Side-chain changes in a minibinder directed at the thioesterase YigI

The target is the medium/long-chain acyl-CoA thioesterase YigI from Alphaproteobacteria: MADYLARLEEEMRRPPLHGWLRPQAIRADGSEVEVRLPFRPEFAGGTDPVFVHGGIVAALCDLTAHAAAACAAGTPVPTVTLGVDYLRAAPGVDLRAVGILRKLGRTLARVDVEIFAGDRLVALSRNTFAIPEERP

The starting design is a helical minibinder of 90 residues: GVDDFERDEAEYLIDFYRDDLRELLEKFADEDFVDDFMSEAEGYFDLLLNGPLNDREFRDLLRELDDFVDDYIDEYIRDNDAFYDFLYRR

Here is the predicted structure of the unmutated complex.
């Protein structure tokens, strides 16, 4: 049995950007991953009210989708496409990201991400990654 | 048999191929090449969505579609340095 949570924990630490973002691995099972991003004032896109900058939301979408794909593929996977739908402003609170692996092919992976503030869905992303092949 | 979950997953993949993959390929390939890919892929889509397939035939056809898409991408990668660089450049 693969230890998917341990793989997710490594992906939350490995990229240098994650030293600044500090995302937290919550759960993983080979087809879904869950990541938590504790809010910090540095993430604010505005004040009165405080909301999370859309760029931070997008970064959370990408890193969560990447982790789902990379953990399943067992290899680094370059991002091809990140598309984010911002459904509502993300309030200045912790965010929860759920990455859902939709396809793991030989050449491409597809992951959907849902971003929540509390129980409220605030953003969606559609994510495509390349899967490098070893060739003779 | 093939249940609602398996059909929902096939529909997701068909939508991905029709929309996001097509749009990706359009960035690098000429219209005729993309149209030829989509014309052949739509044959698979029609059978999966509307064909009188038993469970084995459905799963076999879905695997054949995935292989077709992967083979098409591999062939195009071999013939197009810009597409290779776009997918794998890091």
């Amino acid at each position: 049995m693969a230890d998917y949570l341990a793989r997710l924990e490594e992906e939350m630490r490995r990229p240098p950007l994650h030293g600044w973002l500090r995302p937290q691995a919550i759960r993983a099972d080979g087809s879904e991953v869950e990541v938590r991003l504790p809010f910090r004032p540095e993430f604010a896109g505005g004040t009165d009210p405080v909301f999370v900058h859309g760029g931070i939301v997008a970064a959370l979408c990408d890193l969560t989708a990447h982790a789902a794909a990379a953990c399943a593929a067992g290899t680094p996977v370059p991002t091809v496409t990140l598309g984010v739908d911002y459904l509502r402003a993300a309030p200045g609170v912790d965010l929860r990201a759920v990455g859902i692996l939709r396809k793991l092919g030989r050449t491409l992976a597809r992951v959907d991400v849902e971003i929540f503030a509390g129980d409220r869905l605030v953003a969606l992303s559609r994510n495509t990654f390349a899967i490098p092949e070893e060739r003779p | 048999g093939v249940d609602d979950f398996e059909r929902d997953e096939a529909e997701y993949l068909i939508d991905f191929y029709r929309d996001d993959l097509r749009e990706l390929l359009e960035k690098f390939a000429d219209e005729d090449f993309v149209d030829d890919f989509m014309s052949e892929a739509e044959g698979y889509f029609d059978l999966l969505l509307n064909g009188p397939l038993n469970d084995r035939e459905f799963r076999d056809l879905l695997r054949e579609l995935d292989d077709f898409v992967d083979d098409y991408i591999d062939e195009y990668i071999r013939d197009n340095d810009a597409f290779y660089d776009f997918l794998y450049r890091r």

The site spans several target strands and their adjoining loops. It is rich in basic residues, including Arg102, Lys103, Arg106, Arg110 and Arg126, with nonpolar surface at Val80, Leu108 and Ala130. The acidic binder meets it with helices 1, 3 and 4. All structures, and the effect of each change on binding, are computed rather than measured. Each round modifies the incumbent, the best design so far.

Round 1 changes binder Leu13 to Asp, Asp20 to Lys and Arg90 to Asn. On the target, the old residues respectively touch Lys103, form salt bridges with Arg110 and Arg126, and hydrogen-bond to the Thr79 backbone. Predicted affinity decreases sharply, and the binder cannot be placed reliably. Repulsion between the new lysine and the target arginines is a plausible contributor.

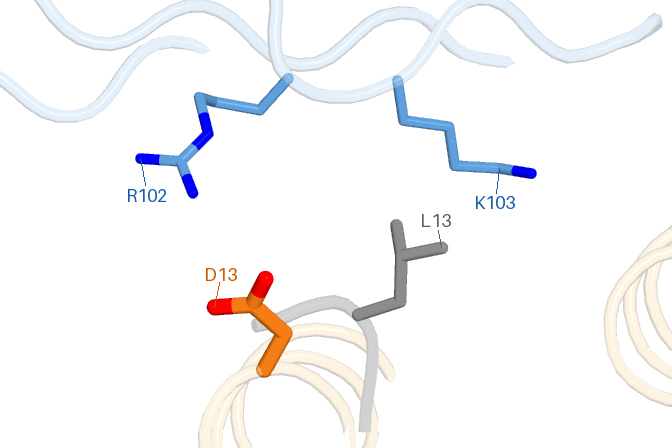
Binder Leu13 to Asp, overlaid on the earlier pose, with the old side chain gray, the new one orange, and target Arg102 and Lys103 blue. The close-ups each come from a single predicted structure, whose polar contacts are dashed; only those that persist from model to model count as bonds in the text.

Round 2 changes Tyr12 to Leu, Leu21 to Met and Asp70 to Glu. The tyrosine lies against target Arg102 and hydrogen-bonds to Arg110 and Asp112, the leucine grazes Leu108, and the aspartate hydrogen-bonds to Thr107 and the Arg106 backbone. Computed binding goes down steeply, leaving no dependable pose. Leucine cannot supply tyrosine's hydrogen bonds, which may explain part of the loss.

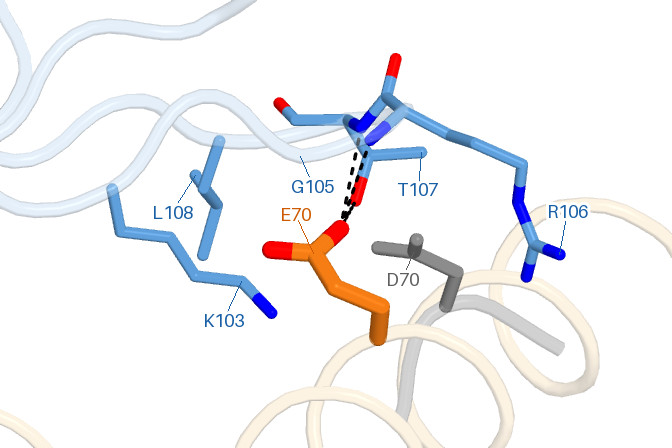
Binder Asp70 to Glu beside target Lys103, Arg106 and Thr107.

In round 3, Phe16 to Leu, Leu24 to Arg and Arg90 to Gln alter residues that contact target Arg110, Val80 and Thr79, respectively. Predicted affinity is much lower. The arrangement is uncertain, but removing an aromatic face and putting a charge against valine could both be costly.

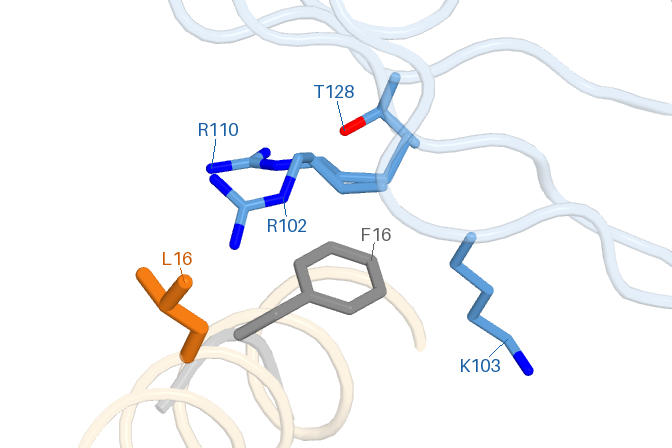
Binder Phe16 to Leu, overlaid on the earlier pose near target Lys103 and Arg110.

Round 4 combines Asp70 to Gln, Asp74 to Glu and Arg90 to Leu. The first aspartate holds the target's Arg106 loop, the second pairs with Arg135 near Glu133, and the arginine bonds to Thr79. Predicted affinity decreases greatly, with no well-defined complex. Losing a negative charge beside the basic loop may contribute.

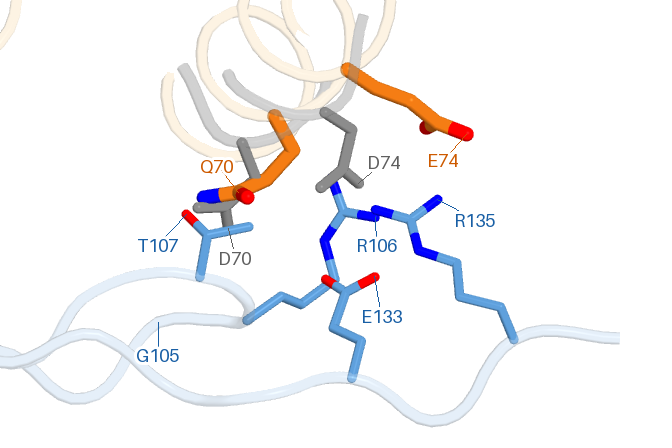
Binder Asp70 to Gln and Asp74 to Glu, overlaid on the earlier pose near target Arg106, Glu133 and Arg135.

Round 5 changes Leu21 to Phe, Asp36 to Glu and Ile73 to Leu. Leu21 brushes target Leu108, Asp36 has no lasting partner, and Ile73 rests on target Thr107 and Leu108. Predicted affinity is essentially unchanged, so the incumbent stays. Phe21 sits more fully against target Leu108 and Leu73 keeps both partners, but binder Glu9 loses its salt bridge to target Arg102, and Asp70 its hydrogen bond to target Thr107. Gains and losses may cancel.

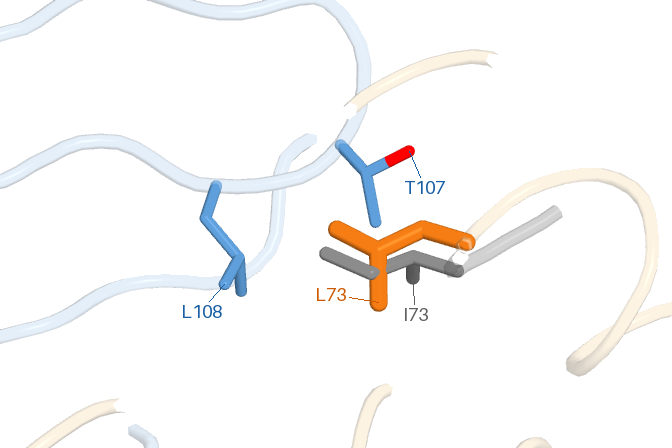
Binder Ile73 to Leu beside target Thr107 and Leu108.

Round 6 changes Tyr12 to Asn, Asp71 to Glu and Asp74 to Pro. The tyrosine bonds to target Arg110 and Asp112, while the aspartates pair with Arg106 and Arg135. Computed binding goes down markedly, and no credible pose emerges. Asparagine probably lacks the reach of tyrosine, and proline may distort helix 3.

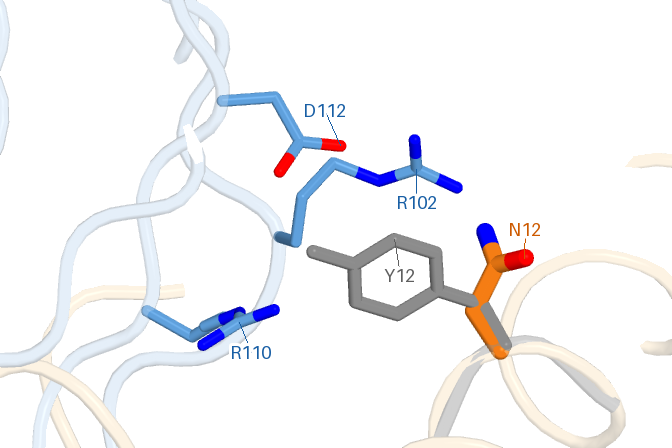
Binder Tyr12 to Asn, overlaid on the earlier pose near target Arg102, Arg110 and Asp112.

In round 7, Leu21 to Tyr and Leu24 to Arg replace a glancing contact with target Leu108 and a fuller one with Val80. Predicted affinity is far lower, and the placement is unresolved. Both variants carrying Arg24 fare badly, suggesting that this spot prefers a nonpolar partner, although neither isolates the change.

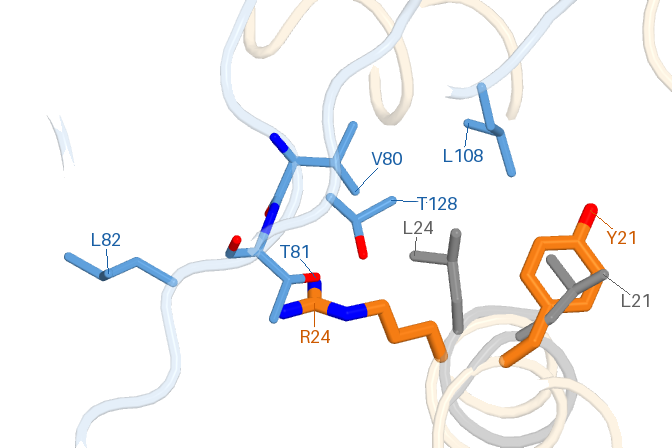
Binder Leu21 to Tyr and Leu24 to Arg, overlaid on the earlier pose near target Val80 and Leu108.

Round 8 changes Phe16 to Trp, Ile77 to Val and Asp79 to Glu. Only the phenylalanine has a steady target partner, Arg110. Predicted affinity increases, and all three changes enter the incumbent. Trp16 spans target Lys103 and Arg110, while Val77 skims target Thr107. Binder Asp70 trades its bond to target Thr107 for a salt bridge with Lys103, and binder Asp74 and Tyr88 gain hydrogen bonds to target Thr107 and the Ile131 backbone, respectively. The broad indole ring suits long cationic side chains and is a plausible cause, though it is not tested alone.

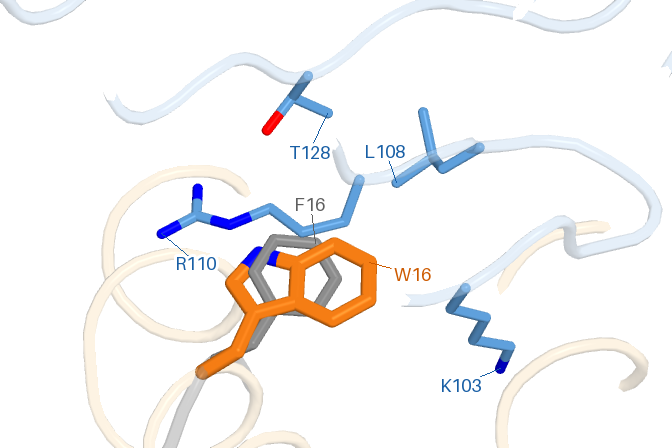
Binder Phe16 to Trp among target Lys103, Leu108, Arg110 and Thr128.

Round 9 changes Asp70 to Tyr and Asp71 to Glu. Both aspartates pair with target Arg106, and the first also with Lys103. Computed binding goes down substantially, without a trustworthy pose. A bulky neutral ring is probably a poor substitute for a carboxylate between two positive charges.

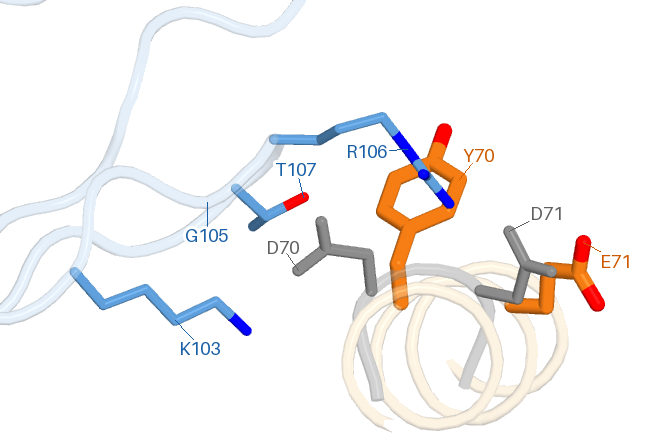
Binder Asp70 to Tyr and Asp71 to Glu, overlaid on the earlier pose near target Lys103 and Arg106.

Round 10 pairs Asp66 to Tyr with Tyr88 to Leu. The aspartate just reaches target Lys103, and the old tyrosine lies on Glu133 and bonds to the Ile131 backbone. Predicted affinity is much lower. With the geometry in doubt, either the lost hydrogen bond or crowding at position 66 could be responsible.

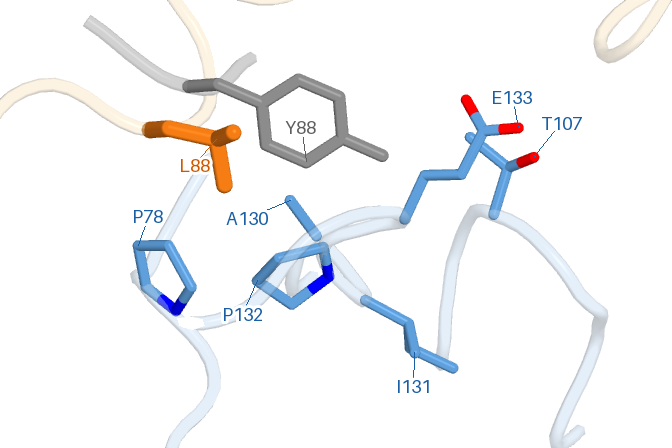
Binder Tyr88 to Leu beside target Ile131, Pro132 and Glu133.

Round 11 changes Asp20 to Pro, Leu21 to Phe and Asp67 to Gly. Asp20 pairs with target Arg110, and the others lightly touch target Leu108 and Arg106. Predicted affinity decreases steeply, and the model finds no convincing complex. Phe21 appears tolerable in round 5, so suspicion falls on proline and glycine, which tend to destabilize helices.

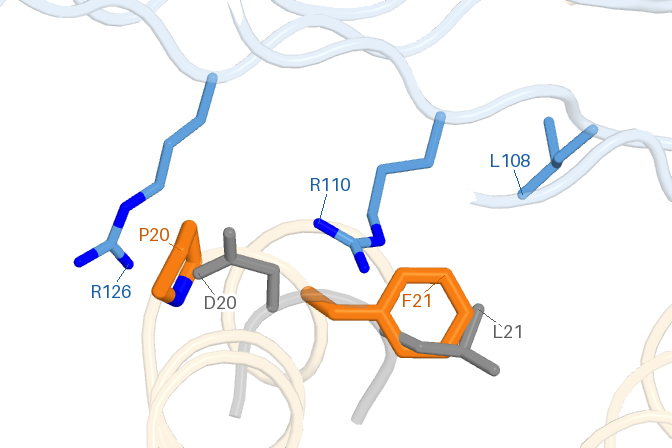
Binder Asp20 to Pro and Leu21 to Phe near target Leu108, Arg110 and Arg126.

Round 12 changes Asp70 to Asn, Asp71 to His and Phe86 to Leu. The acids between them engage target Lys103 and Arg106, and the ring covers Val80. Computed binding goes down by a wide margin, with no secure placement. Removing two negative charges by the basic loop is a likely cause, though reduced packing may add to it.

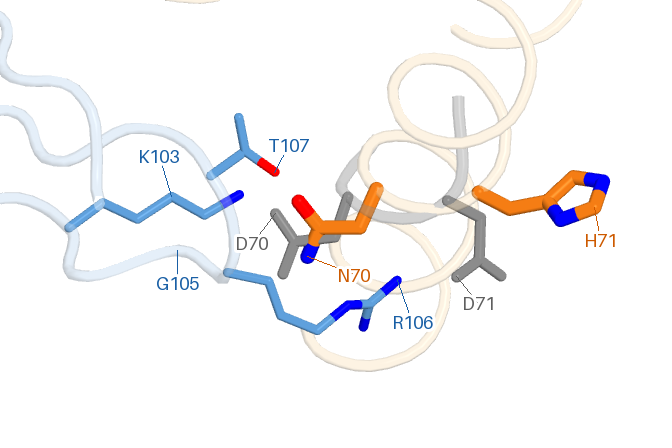
Binder Asp70 to Asn and Asp71 to His, overlaid on the earlier pose near target Lys103 and Arg106.

Round 13 changes Asp20 to Glu, Ile73 to Leu and Asp74 to Glu. On the target, the first pairs with Arg110, the second rests on Thr107 and Leu108, and the third now bonds to Arg106 and Thr107. Predicted affinity is higher, and all three are kept. Both glutamates retain the salt bridges, Glu74 also lies along target Arg106, and Leu73 preserves the packing. Binder Trp16 gains contact with target Leu108, while Asp70 loses its bridge to target Lys103. Since Leu73 accompanies no gain in round 5, the longer acids seem the likelier cause.

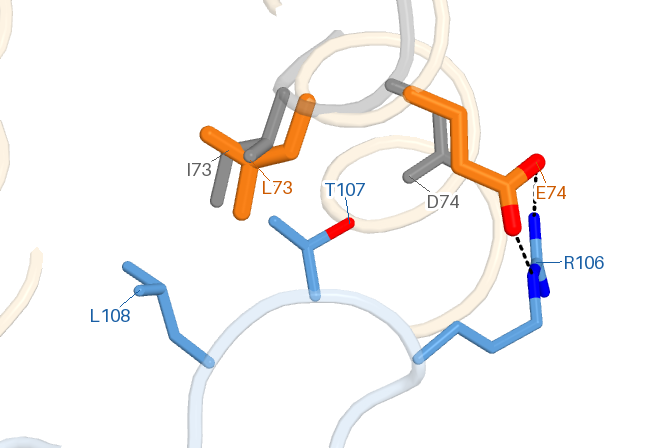
Binder Asp74 to Glu and Ile73 to Leu beside target Arg106, Thr107 and Leu108.

Round 14 changes Asp66 to Asn and Tyr72 to Lys. In this incumbent Asp66 forms a salt bridge with target Lys103, and Tyr72 has no persistent target contact. Computed binding goes up, and both changes are carried forward. Binder Asn66 and Tyr17 now rest against target Lys103, and Asp70 regains its bridge to that lysine, although Tyr88 loses packing against target Ala130 and Ile131. Neutralizing position 66 may free the lysine to settle among these partners, but an effect of Lys72 cannot be excluded.

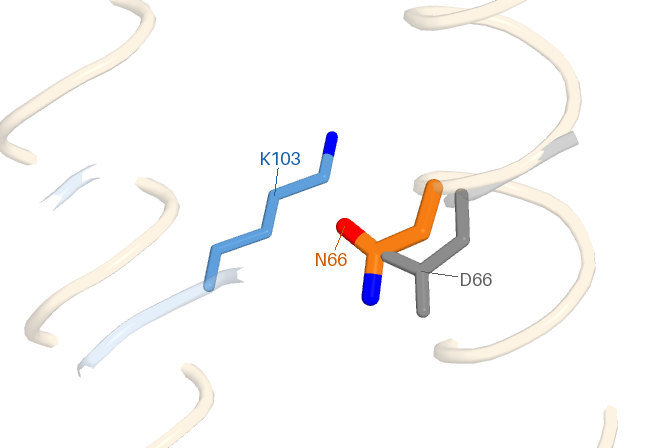
Binder Asp66 to Asn beside target Lys103.

Round 15 changes Trp16 to Gln, Tyr17 to Asp and Val77 to Lys. The tryptophan covers target Lys103, Leu108 and Arg110, the tyrosine hydrogen-bonds to Lys103, and the valine grazes Thr107. Predicted affinity decreases sharply, and the pose becomes unreliable. Losing two neighboring rings probably strips away packing that smaller polar groups cannot replace.

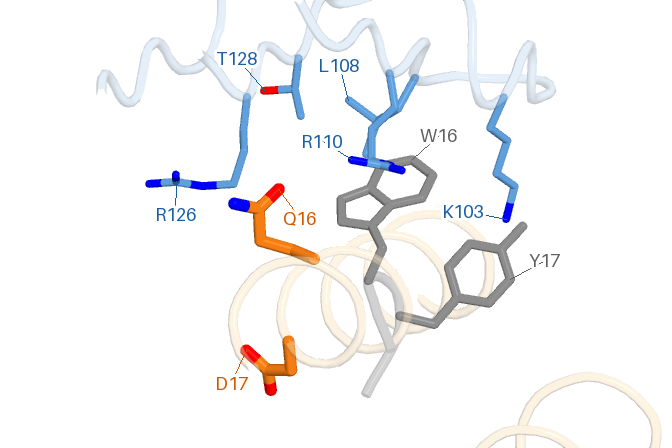
Binder Trp16 to Gln and Tyr17 to Asp near target Lys103, Leu108 and Arg110.

Round 16 changes Asp30 to Pro in a loop and Glu42 to Gly in helix 2, neither in steady contact with the target. Predicted affinity is far lower, with no clear binding mode. Contacts do not explain this result; the binder's fold may be disturbed.

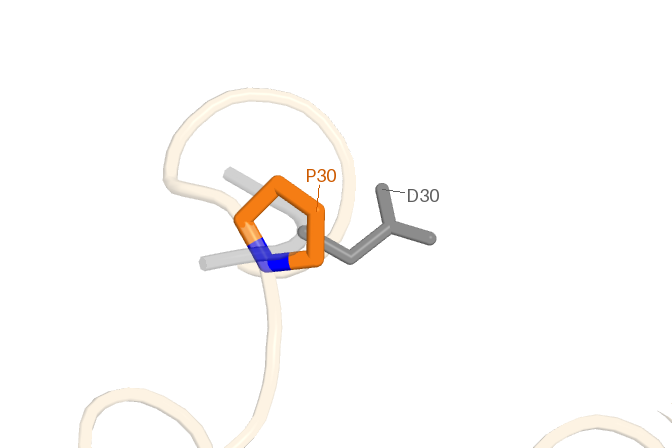
Binder Asp30 to Pro, overlaid on the earlier pose, with no target residue close enough to draw.

The best design is that of round 14, which carries Phe16 to Trp, Asp20 to Glu, Asp66 to Asn, Tyr72 to Lys, Ile73 to Leu, Asp74 to Glu, Ile77 to Val and Asp79 to Glu. Its interface is modelled with confidence, and its predicted affinity is far higher than that of the starting design.

Its sequence is: GVDDFERDEAEYLIDWYRDELRELLEKFADEDFVDDFMSEAEGYFDLLLNGPLNDREFRDLLRELNDFVDDKLEEYVRENDAFYDFLYRR

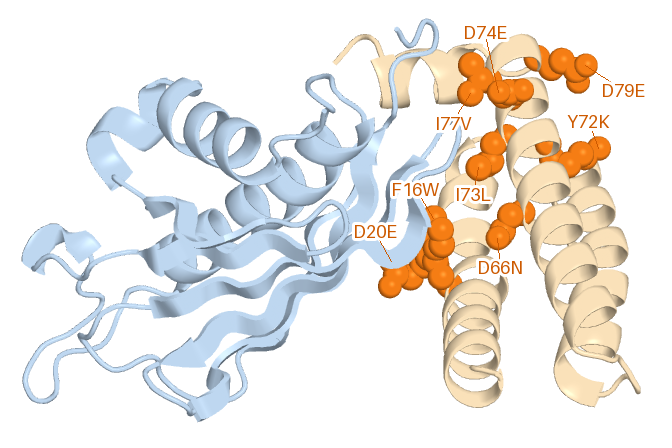
The final complex, with the target pale blue, the binder pale orange and the side chains that differ from the start as orange spheres.

The predictions favor a binder that meets this basic surface with both aromatic rings and acids, although changes made in groups leave individual contributions uncertain. On helix 1, they favor Tyr12 bonding to target Arg110 and Asp112, Trp16 and Tyr17 around target Lys103, and Glu20 facing target Arg110 and Arg126. On helix 3, they favor acids at 67, 70, 71 and 74 around target Arg106, with a neutral amide at 66. Every variant that replaces Asp70, even with glutamate, has much lower predicted affinity. Nonpolar side chains at 24, 73, 86 and 87 cover target Val80, Leu108 and Ala130, while binder Tyr88 and Arg90 hydrogen-bond to the target backbone. The predictions disfavor shrinking the interface aromatics, removing acids beside target Arg106, placing positive charge at binder positions 20 or 24, and introducing proline or glycine, even away from the interface.